# Fitting a minibinder to the sheet edge of NudL

The surface covered by the binder lay on a β-sheet of NudL, an uncharacterized Nudix hydrolase from Photorhabdus laumondii subsp. laumondii. It comprised an exposed edge strand, the loop at that strand's end, and an adjoining face rich in aromatic side chains. Every structure and outcome described here was computed, and none came from a binding measurement.

Target sequence: MISLSDFVNRFQLQLPPPPKRLSDNNRHAAVLLPIICKPKPTLLLTRRSATLRSHAGQVAFPGGVADPKDKSIIATALREAEEEVNIPHQKVQVLGQLAPLNSSGGYLVTPIVGLLPPGLSLHSNPAEVAKIFEVPLSEALSLSSYHYLDVSRRGQQHRVYFYWYQQHLIWGLTATIIHQLAQQVQV

Starting binder: QISFDELLEIIPELFIKLMKAFGLPNVHIGMSLNLDEFDEDDEESPAKILKKVMKKFKKAFKELQ

Computed backbone of the complex, before any changes:
Amino acid sequence: MISLSDFVNRFQLQLPPPPKRLSDNNRHAAVLLPIICKPKPTLLLTRRSATLRSHAGQVAFPGGVADPKDKSIIATALREAEEEVNIPHQKVQVLGQLAPLNSSGGYLVTPIVGLLPPGLSLHSNPAEVAKIFEVPLSEALSLSSYHYLDVSRRGQQHRVYFYWYQQHLIWGLTATIIHQLAQQVQV
Amino acid sequence: QISFDELLEIIPELFIKLMKAFGLPNVHIGMSLNLDEFDEDDEESPAKILKKVMKKFKKAFKELQ
Repeated sequence: MISLSDFVNRFQLQLPPPPKRLSDNNRHAAVLLPIICKPKPTLLLTRRSATLRSHAGQVAFPGGVADPKDKSIIATALREAEEEVNIPHQKVQVLGQLAPLNSSGGYLVTPIVGLLPPGLSLHSNPAEVAKIFEVPLSEALSLSSYHYLDVSRRGQQHRVYFYWYQQHLIWGLTATIIHQLAQQVQV
Repeated sequence: QISFDELLEIIPELFIKLMKAFGLPNVHIGMSLNLDEFDEDDEESPAKILKKVMKKFKKAFKELQ
């Protein structure tokens, strides 16, 4: 079982990916990976509202599309997390980011890793988030718990990860992000 | 009628539906699909490929039960 200090140390030992050139052609989004600093740390996740037009009911990290007023991609993640789940941006200790990933919606998504103190009074904005829940960090980072499906066509291979936590199915982009985090901390 | 891009988005959802329907326990499942095997001479429609994928998933999941 990984301790919070082991997690932080291992995460911060990796060199950040080289900065990608800013491109006028990219549409940017960010998500926050909120790690709650309990004695047994947890990863906070959301279930999208059933009323949303896309990906209704799916498990996702809090986050959203960059706004022209955002000062950075980190600001995007913090702003959206505060709106969706009432995480006060001042309470987030940002550790860094993971390499950006392409979403099916044509966005370049940057995952931001942040620590939260325990005991915050968090709640969902029901217009966007139906439920928030926590997964023990050590379980989420256990790579042996992930199912996968590889689909290849014309020499291109894509892997899709699936992870069941209780009644929650975590898959697709969200599961890929968690799997990349797990690889960075080598658990 | 579906496109190949839509086919690639449907396949993981089908995998999920069948995993649930077969009540598979804590068995770790890893599978690989090569869609070129189902698309002889590039003449098969995405809908026909999807039917073949469904048959392959059902066979595999019966063997895991």

The binder had 65 residues, and all target residues mentioned here are numbered above 100. Binder residues Ile29, Met31, Leu33 and Leu35 formed backbone hydrogen bonds with target residues Tyr148, Asp150 and Ser152, extending the sheet. The binder's first helix covered Phe162, Trp164, Leu169 and Trp171, while Phe57 in its second helix met Leu149.

Each variant was built from and compared with the reference, meaning the best design up to that point.

## The edge strand and its flanks

Variant 1, Phe4Leu/His28Ile/Met31Ile, was predicted to be harmless but offered no gain, so the starting design remained the reference. In the binder's loop, position 28 exchanged a hydrogen bond to the Ser144 backbone for contact with Ser145 and Tyr146. Leu4 still met Arg153, and Ile31 preserved the strand pairing, which may explain why so little changed.

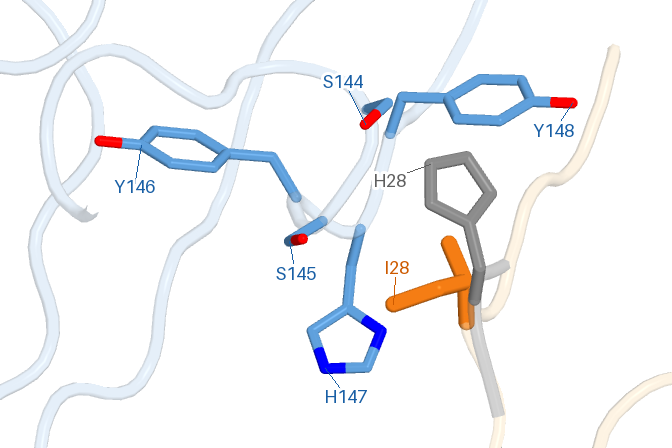
His28Ile beside target residues Ser144 to Tyr148, with the old side chain gray, the new one orange and the target's residues blue. The close-ups each come from a single predicted structure, whose polar contacts are dashed; only those that persist from model to model count as bonds in the text.

With Pro12Ile/His28Thr in variant 2, predicted affinity rose. In the first helix, Ile12 touched the same Val160, Phe162 and Trp171 as proline had, but it could also donate the backbone hydrogen bond that proline cannot, possibly steadying the helix. Thr28 kept the bond to Ser144 and added contact with His147. Either edit could have been responsible, and both entered the reference.

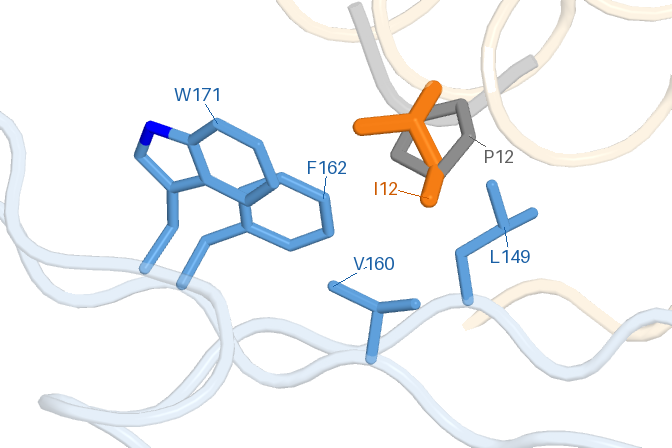
Pro12Ile among target residues Leu149, Val160, Phe162 and Trp171.

Variant 3, Phe15Leu/Ile29Leu/Asp42Thr, was predicted to bind far worse and was discarded. Phe15 had reached from the helix to Leu149 and Phe162, whereas leucine only grazed Leu149, and the binder shifted on the target. Leu29 stayed paired with Tyr148 but lost its backbone's bond to His147. Loop position 42 had no lasting contact in either form, leaving the other edits as likelier causes.

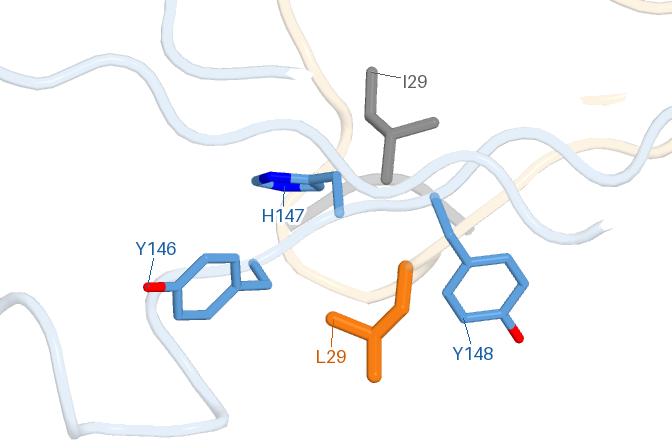
Ile29Leu next to target residues Tyr146, His147 and Tyr148.

For variant 4, Phe4Val/Asn34Val, predicted affinity fell, and the reference stood. Near the start of the helix, Phe4 had touched Val151, Ser152, Arg153, Gln156 and His158, but the smaller valine reached only Arg153. Strand position 34 brushed Ser152 before and after, so the lost coverage at position 4 was the more plausible explanation.

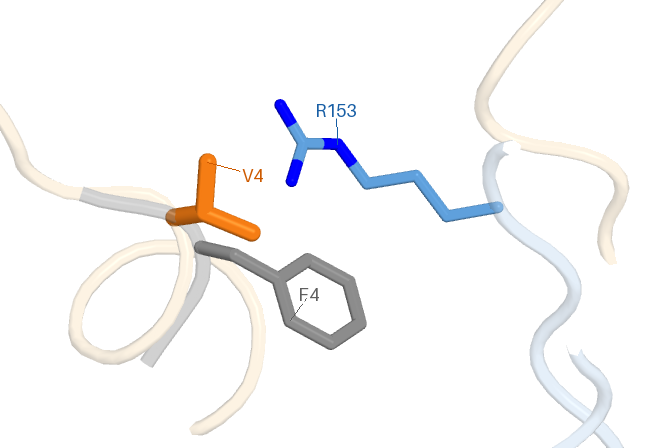
Phe4Val near target Arg153, with the old binder laid onto the new pose.

## The aromatic face and the middle of the strand

Variant 5 combined Ile16Phe/Met19Ala/Lys20Asp, and the predicted effect was strongly negative. Ile16 had rested against Phe162, Leu169 and Trp171, of which Phe16 kept only Leu169. Ala19 lost methionine's contacts with His147, Phe162 and Trp164, and Asp20 lost lysine's contact with Trp164. Together the edits appeared to loosen this stretch of helix from the aromatic face, and the variant was dropped.

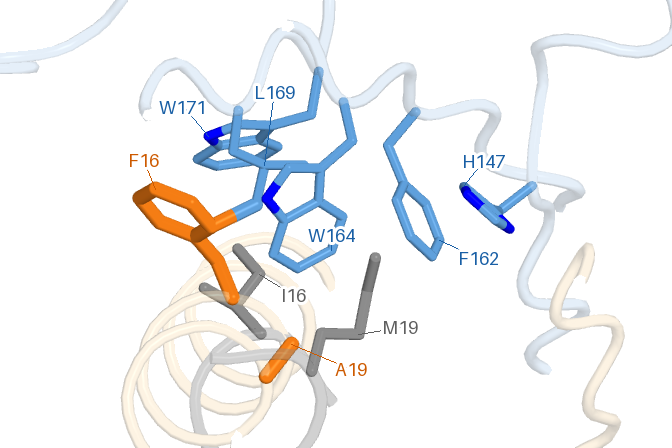
Ile16Phe and Met19Ala opposite target residues His147, Phe162, Trp164, Leu169 and Trp171.

Variant 6, Met31Phe/Ile49Arg, was predicted to be harmful and was not kept. Phe31 retained the backbone bonds to Tyr148 and Asp150, but its ring gained no target contact. In the second helix, position 49 lost a marginal contact with Arg153. Extra bulk on the strand or a positive charge near that arginine could have been the cause.

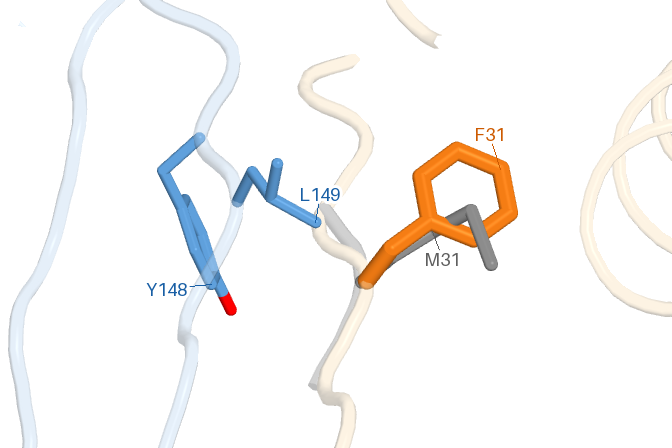
Met31Phe beside target residues Tyr148 and Leu149.

In variant 7, Lys20Asp/Met31Ile left predicted affinity about the same, and the reference was unchanged. Asp20 made only glancing contact with Trp164, while Ile31 maintained the pairing and gained contact with Leu149. Unless these effects cancelled, Lys20Asp alone was unlikely to explain the large loss in variant 5.

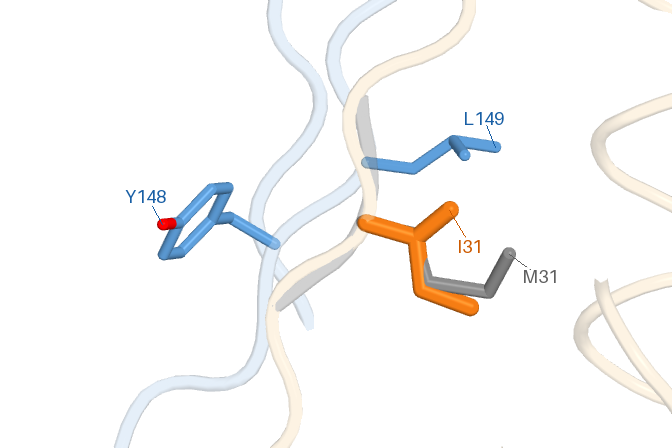
Met31Ile beside target residues Tyr148 and Leu149.

Variant 8, Ile16Phe/Met31Val, was predicted to bind better and became the reference. The binder settled into a different position, in which residue 16 kept Phe162 but exchanged Leu169 and Trp171 for His147 and Trp164. Leu8 and Glu9 now met Trp171, and Ile12 reached Leu169, although Phe4 lost Val151, Ser152 and Gln156. Valine, a residue well suited to strands, preserved the pairing at position 31.

The contrast with variant 5 suggested that the value of Phe16 depended on the surrounding sequence, which here allowed its ring to lie among the target's rings.

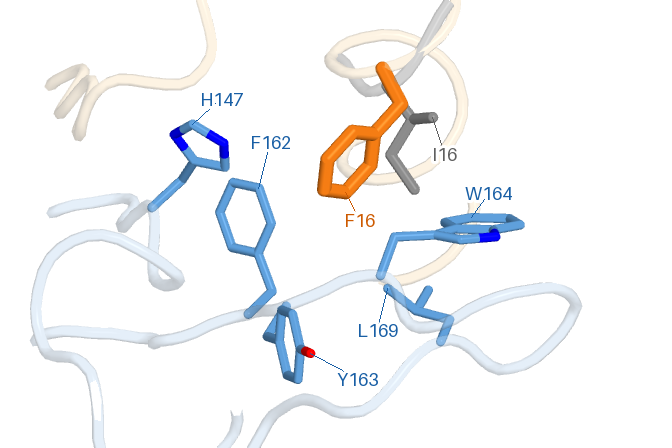
Ile16Phe near target residues His147, Phe162, Trp164 and Leu169, with the old binder laid onto the new pose.

## The strand's end and the helix alongside

Variant 9 introduced Phe4Leu/Asn26Asp/Lys58Ile, and predicted affinity decreased sharply, so the edits were set aside. Leu4 still touched Arg153, loop position 26 lost only a faint contact with His147, and position 58 in the second helix had no stable target contact. These local changes did not explain so large a loss, although elsewhere Leu8 parted from Trp171 and Ile12 from Leu169.

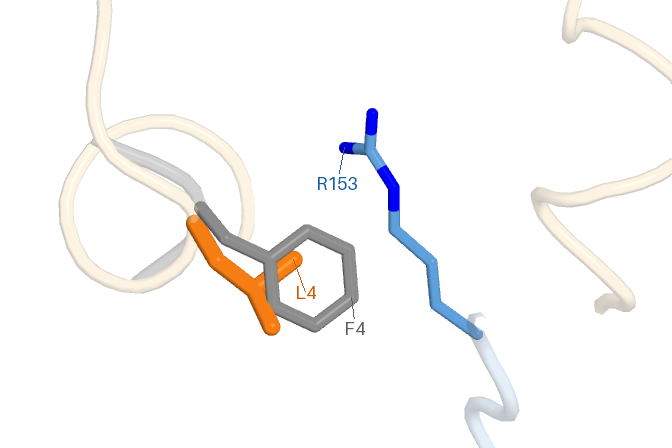
Phe4Leu near target Arg153, with the old binder laid onto the new pose.

Glu13Lys/Phe15Ile/Leu35Glu, variant 10, was predicted to be very harmful and was rejected. Lys13 lay more fully against Trp164 and Leu169, and Glu35, just past the binder's strand, formed a salt bridge with Arg153. However, position 35 lost Val151, position 15 lost His147, and Phe16 left both His147 and Phe162. The new charge pair apparently could not compensate for the lost packing.

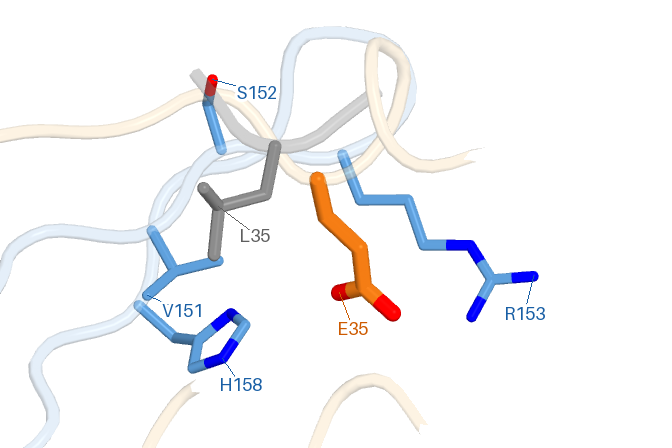
Leu35Glu among target residues Val151, Ser152, Arg153 and His158.

With the helix edits Glu13Phe/Phe22Met in variant 11, predicted affinity fell steeply, and the reference was retained. Glu13 had skimmed Trp164 and Leu169, but Phe13 found no consistent partner, and position 22 had none before or after. Leu8, Ile12 and Phe16 lost Trp171, Leu169 and His147, respectively. The effect may have been indirect, perhaps because Phe22 supported the binder's own fold.

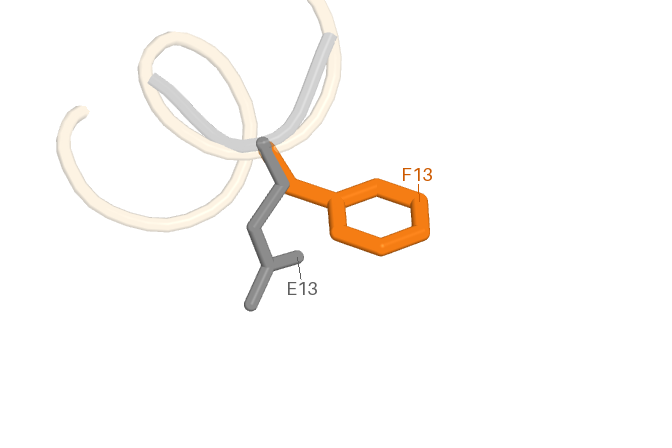
Glu13Phe with the old binder laid onto the new pose and no target residue close enough to draw.

## The paired backbone and the helix face

Variant 12, Val31Ile/Glu63Lys, was predicted to bind much worse and was not carried forward. Ile31 made the same backbone bonds to Tyr148 and Asp150 as valine, and position 63, near the end of the second helix, had no persistent target contact. The contacts did not explain this result, particularly as Ile31 had been tolerated in variants 1 and 7.

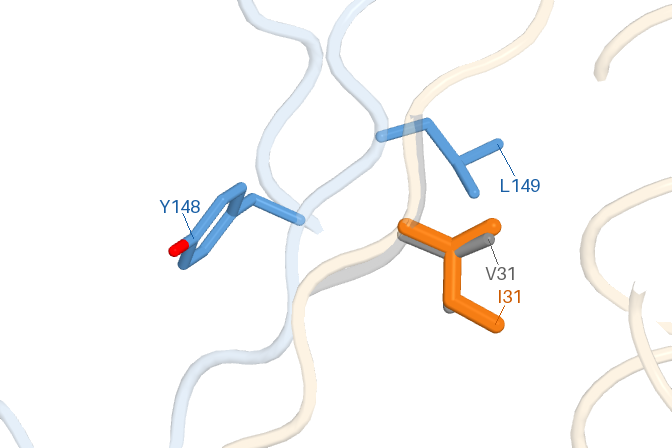
Val31Ile beside target residues Tyr148 and Leu149.

For Glu13Asp/Phe15Lys in variant 13, the predicted effect was large and negative, leaving the reference in place. The shorter Asp13 no longer reached Trp164 or Leu169. Lys15 touched Leu149 and Phe162 but lost His147, as did Phe16 and Met19. A flexible, charged side chain was probably a poor substitute for a ring in this largely nonpolar site.

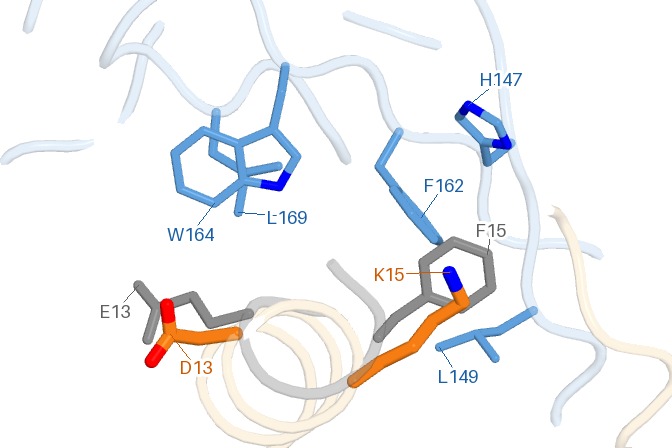
Phe15Lys and Glu13Asp with target residues His147, Leu149, Phe162, Trp164 and Leu169.

Variant 14, Phe4Tyr/Leu35Gly, was predicted to bind far worse and was discarded. The binder could not be placed reliably on the target, so its new contacts were unknown. In the reference, Phe4 met Arg153, while Leu35 touched Val151 and paired with Ser152. Glycine may have loosened that end of the strand, although an effect of the tyrosine hydroxyl could not be excluded.

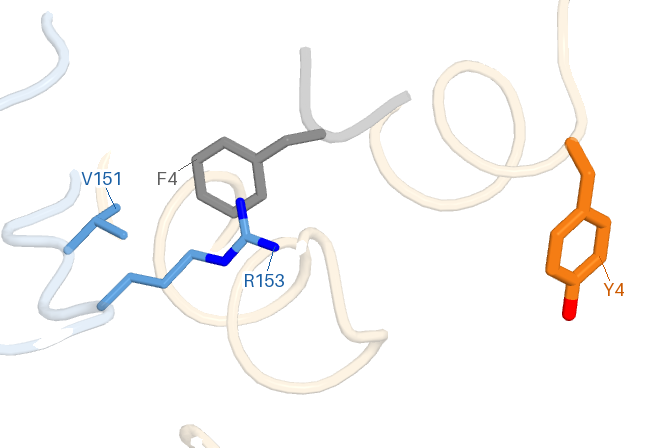
Phe4Tyr near target residues Val151 and Arg153, with the variant laid onto the earlier design's pose.

Variant 15 carried Glu13Phe/Met19Lys/Val27Gly, and predicted affinity increased, making it the reference. Phe13 lay against Trp164 and Leu169, nonpolar partners that glutamate had only skimmed. Lys19 preserved methionine's contact with His147, plausibly through its long hydrocarbon stem. In the loop, Gly27 gave up a backbone bond to His147 but may have allowed the helix more freedom to settle. Since Phe13 had not engaged the target in variant 11, the gain could be assigned only to the combination.

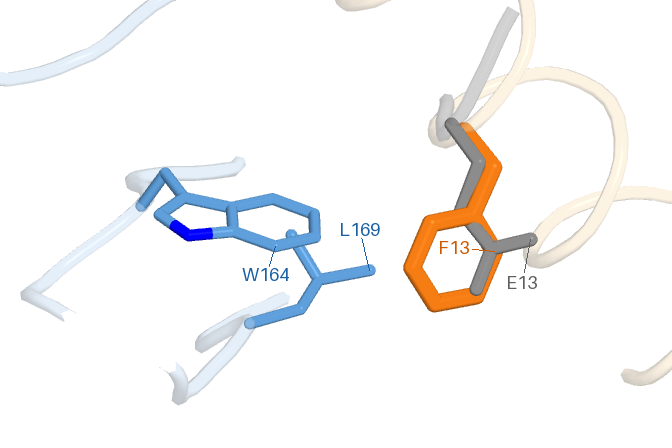
Glu13Phe beside target residues Trp164 and Leu169.

## The whole interface

Variant 15 was the best design overall and was predicted to bind far better than the starting binder, with a confidently modelled interface. Its accumulated edits were Pro12Ile/Glu13Phe/Ile16Phe/Met19Lys/Val27Gly/His28Thr/Met31Val.

Final binder: QISFDELLEIIIFLFFKLKKAFGLPNGTIGVSLNLDEFDEDDEESPAKILKKVMKKFKKAFKELQ

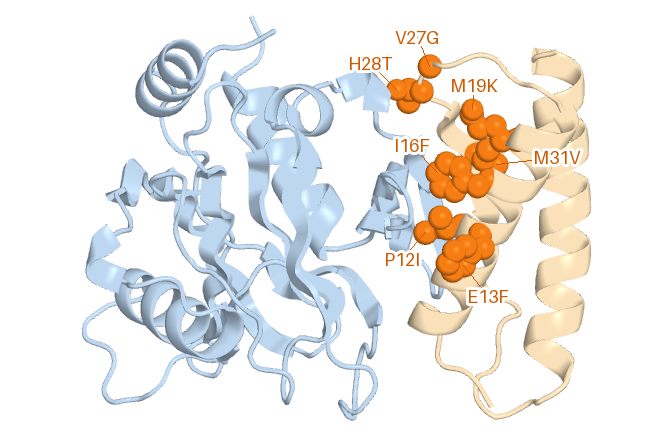
The final complex, with the target pale blue, the binder pale orange and side chains that differ from the start as orange spheres.

The predictions favored a binder that paired its backbone at positions 29, 31, 33 and 35 with target residues Tyr148, Asp150 and Ser152. The preferred side chains there were aliphatic: isoleucine at 29 against His147, compact valine at 31, and leucines at 33 and 35 against Leu149 and Val151. Phe4 and Asp36 met Arg153 at the strand's end, and Phe57 helped cover Leu149.

On the aromatic face, they favored a hydrophobic helix surface, with Ile12, Phe13, Phe15 and Phe16 spread over His147, Phe162, Trp164, Leu169 and Trp171, and a side chain at 19 long enough to reach His147. They disfavored every variant that replaced Phe15 or Leu35, as well as those with a small residue at 4 or 19 or a ring at 31. Because edits always came in groups, these preferences were inferences, and an edit that suited one sequence did not always suit another.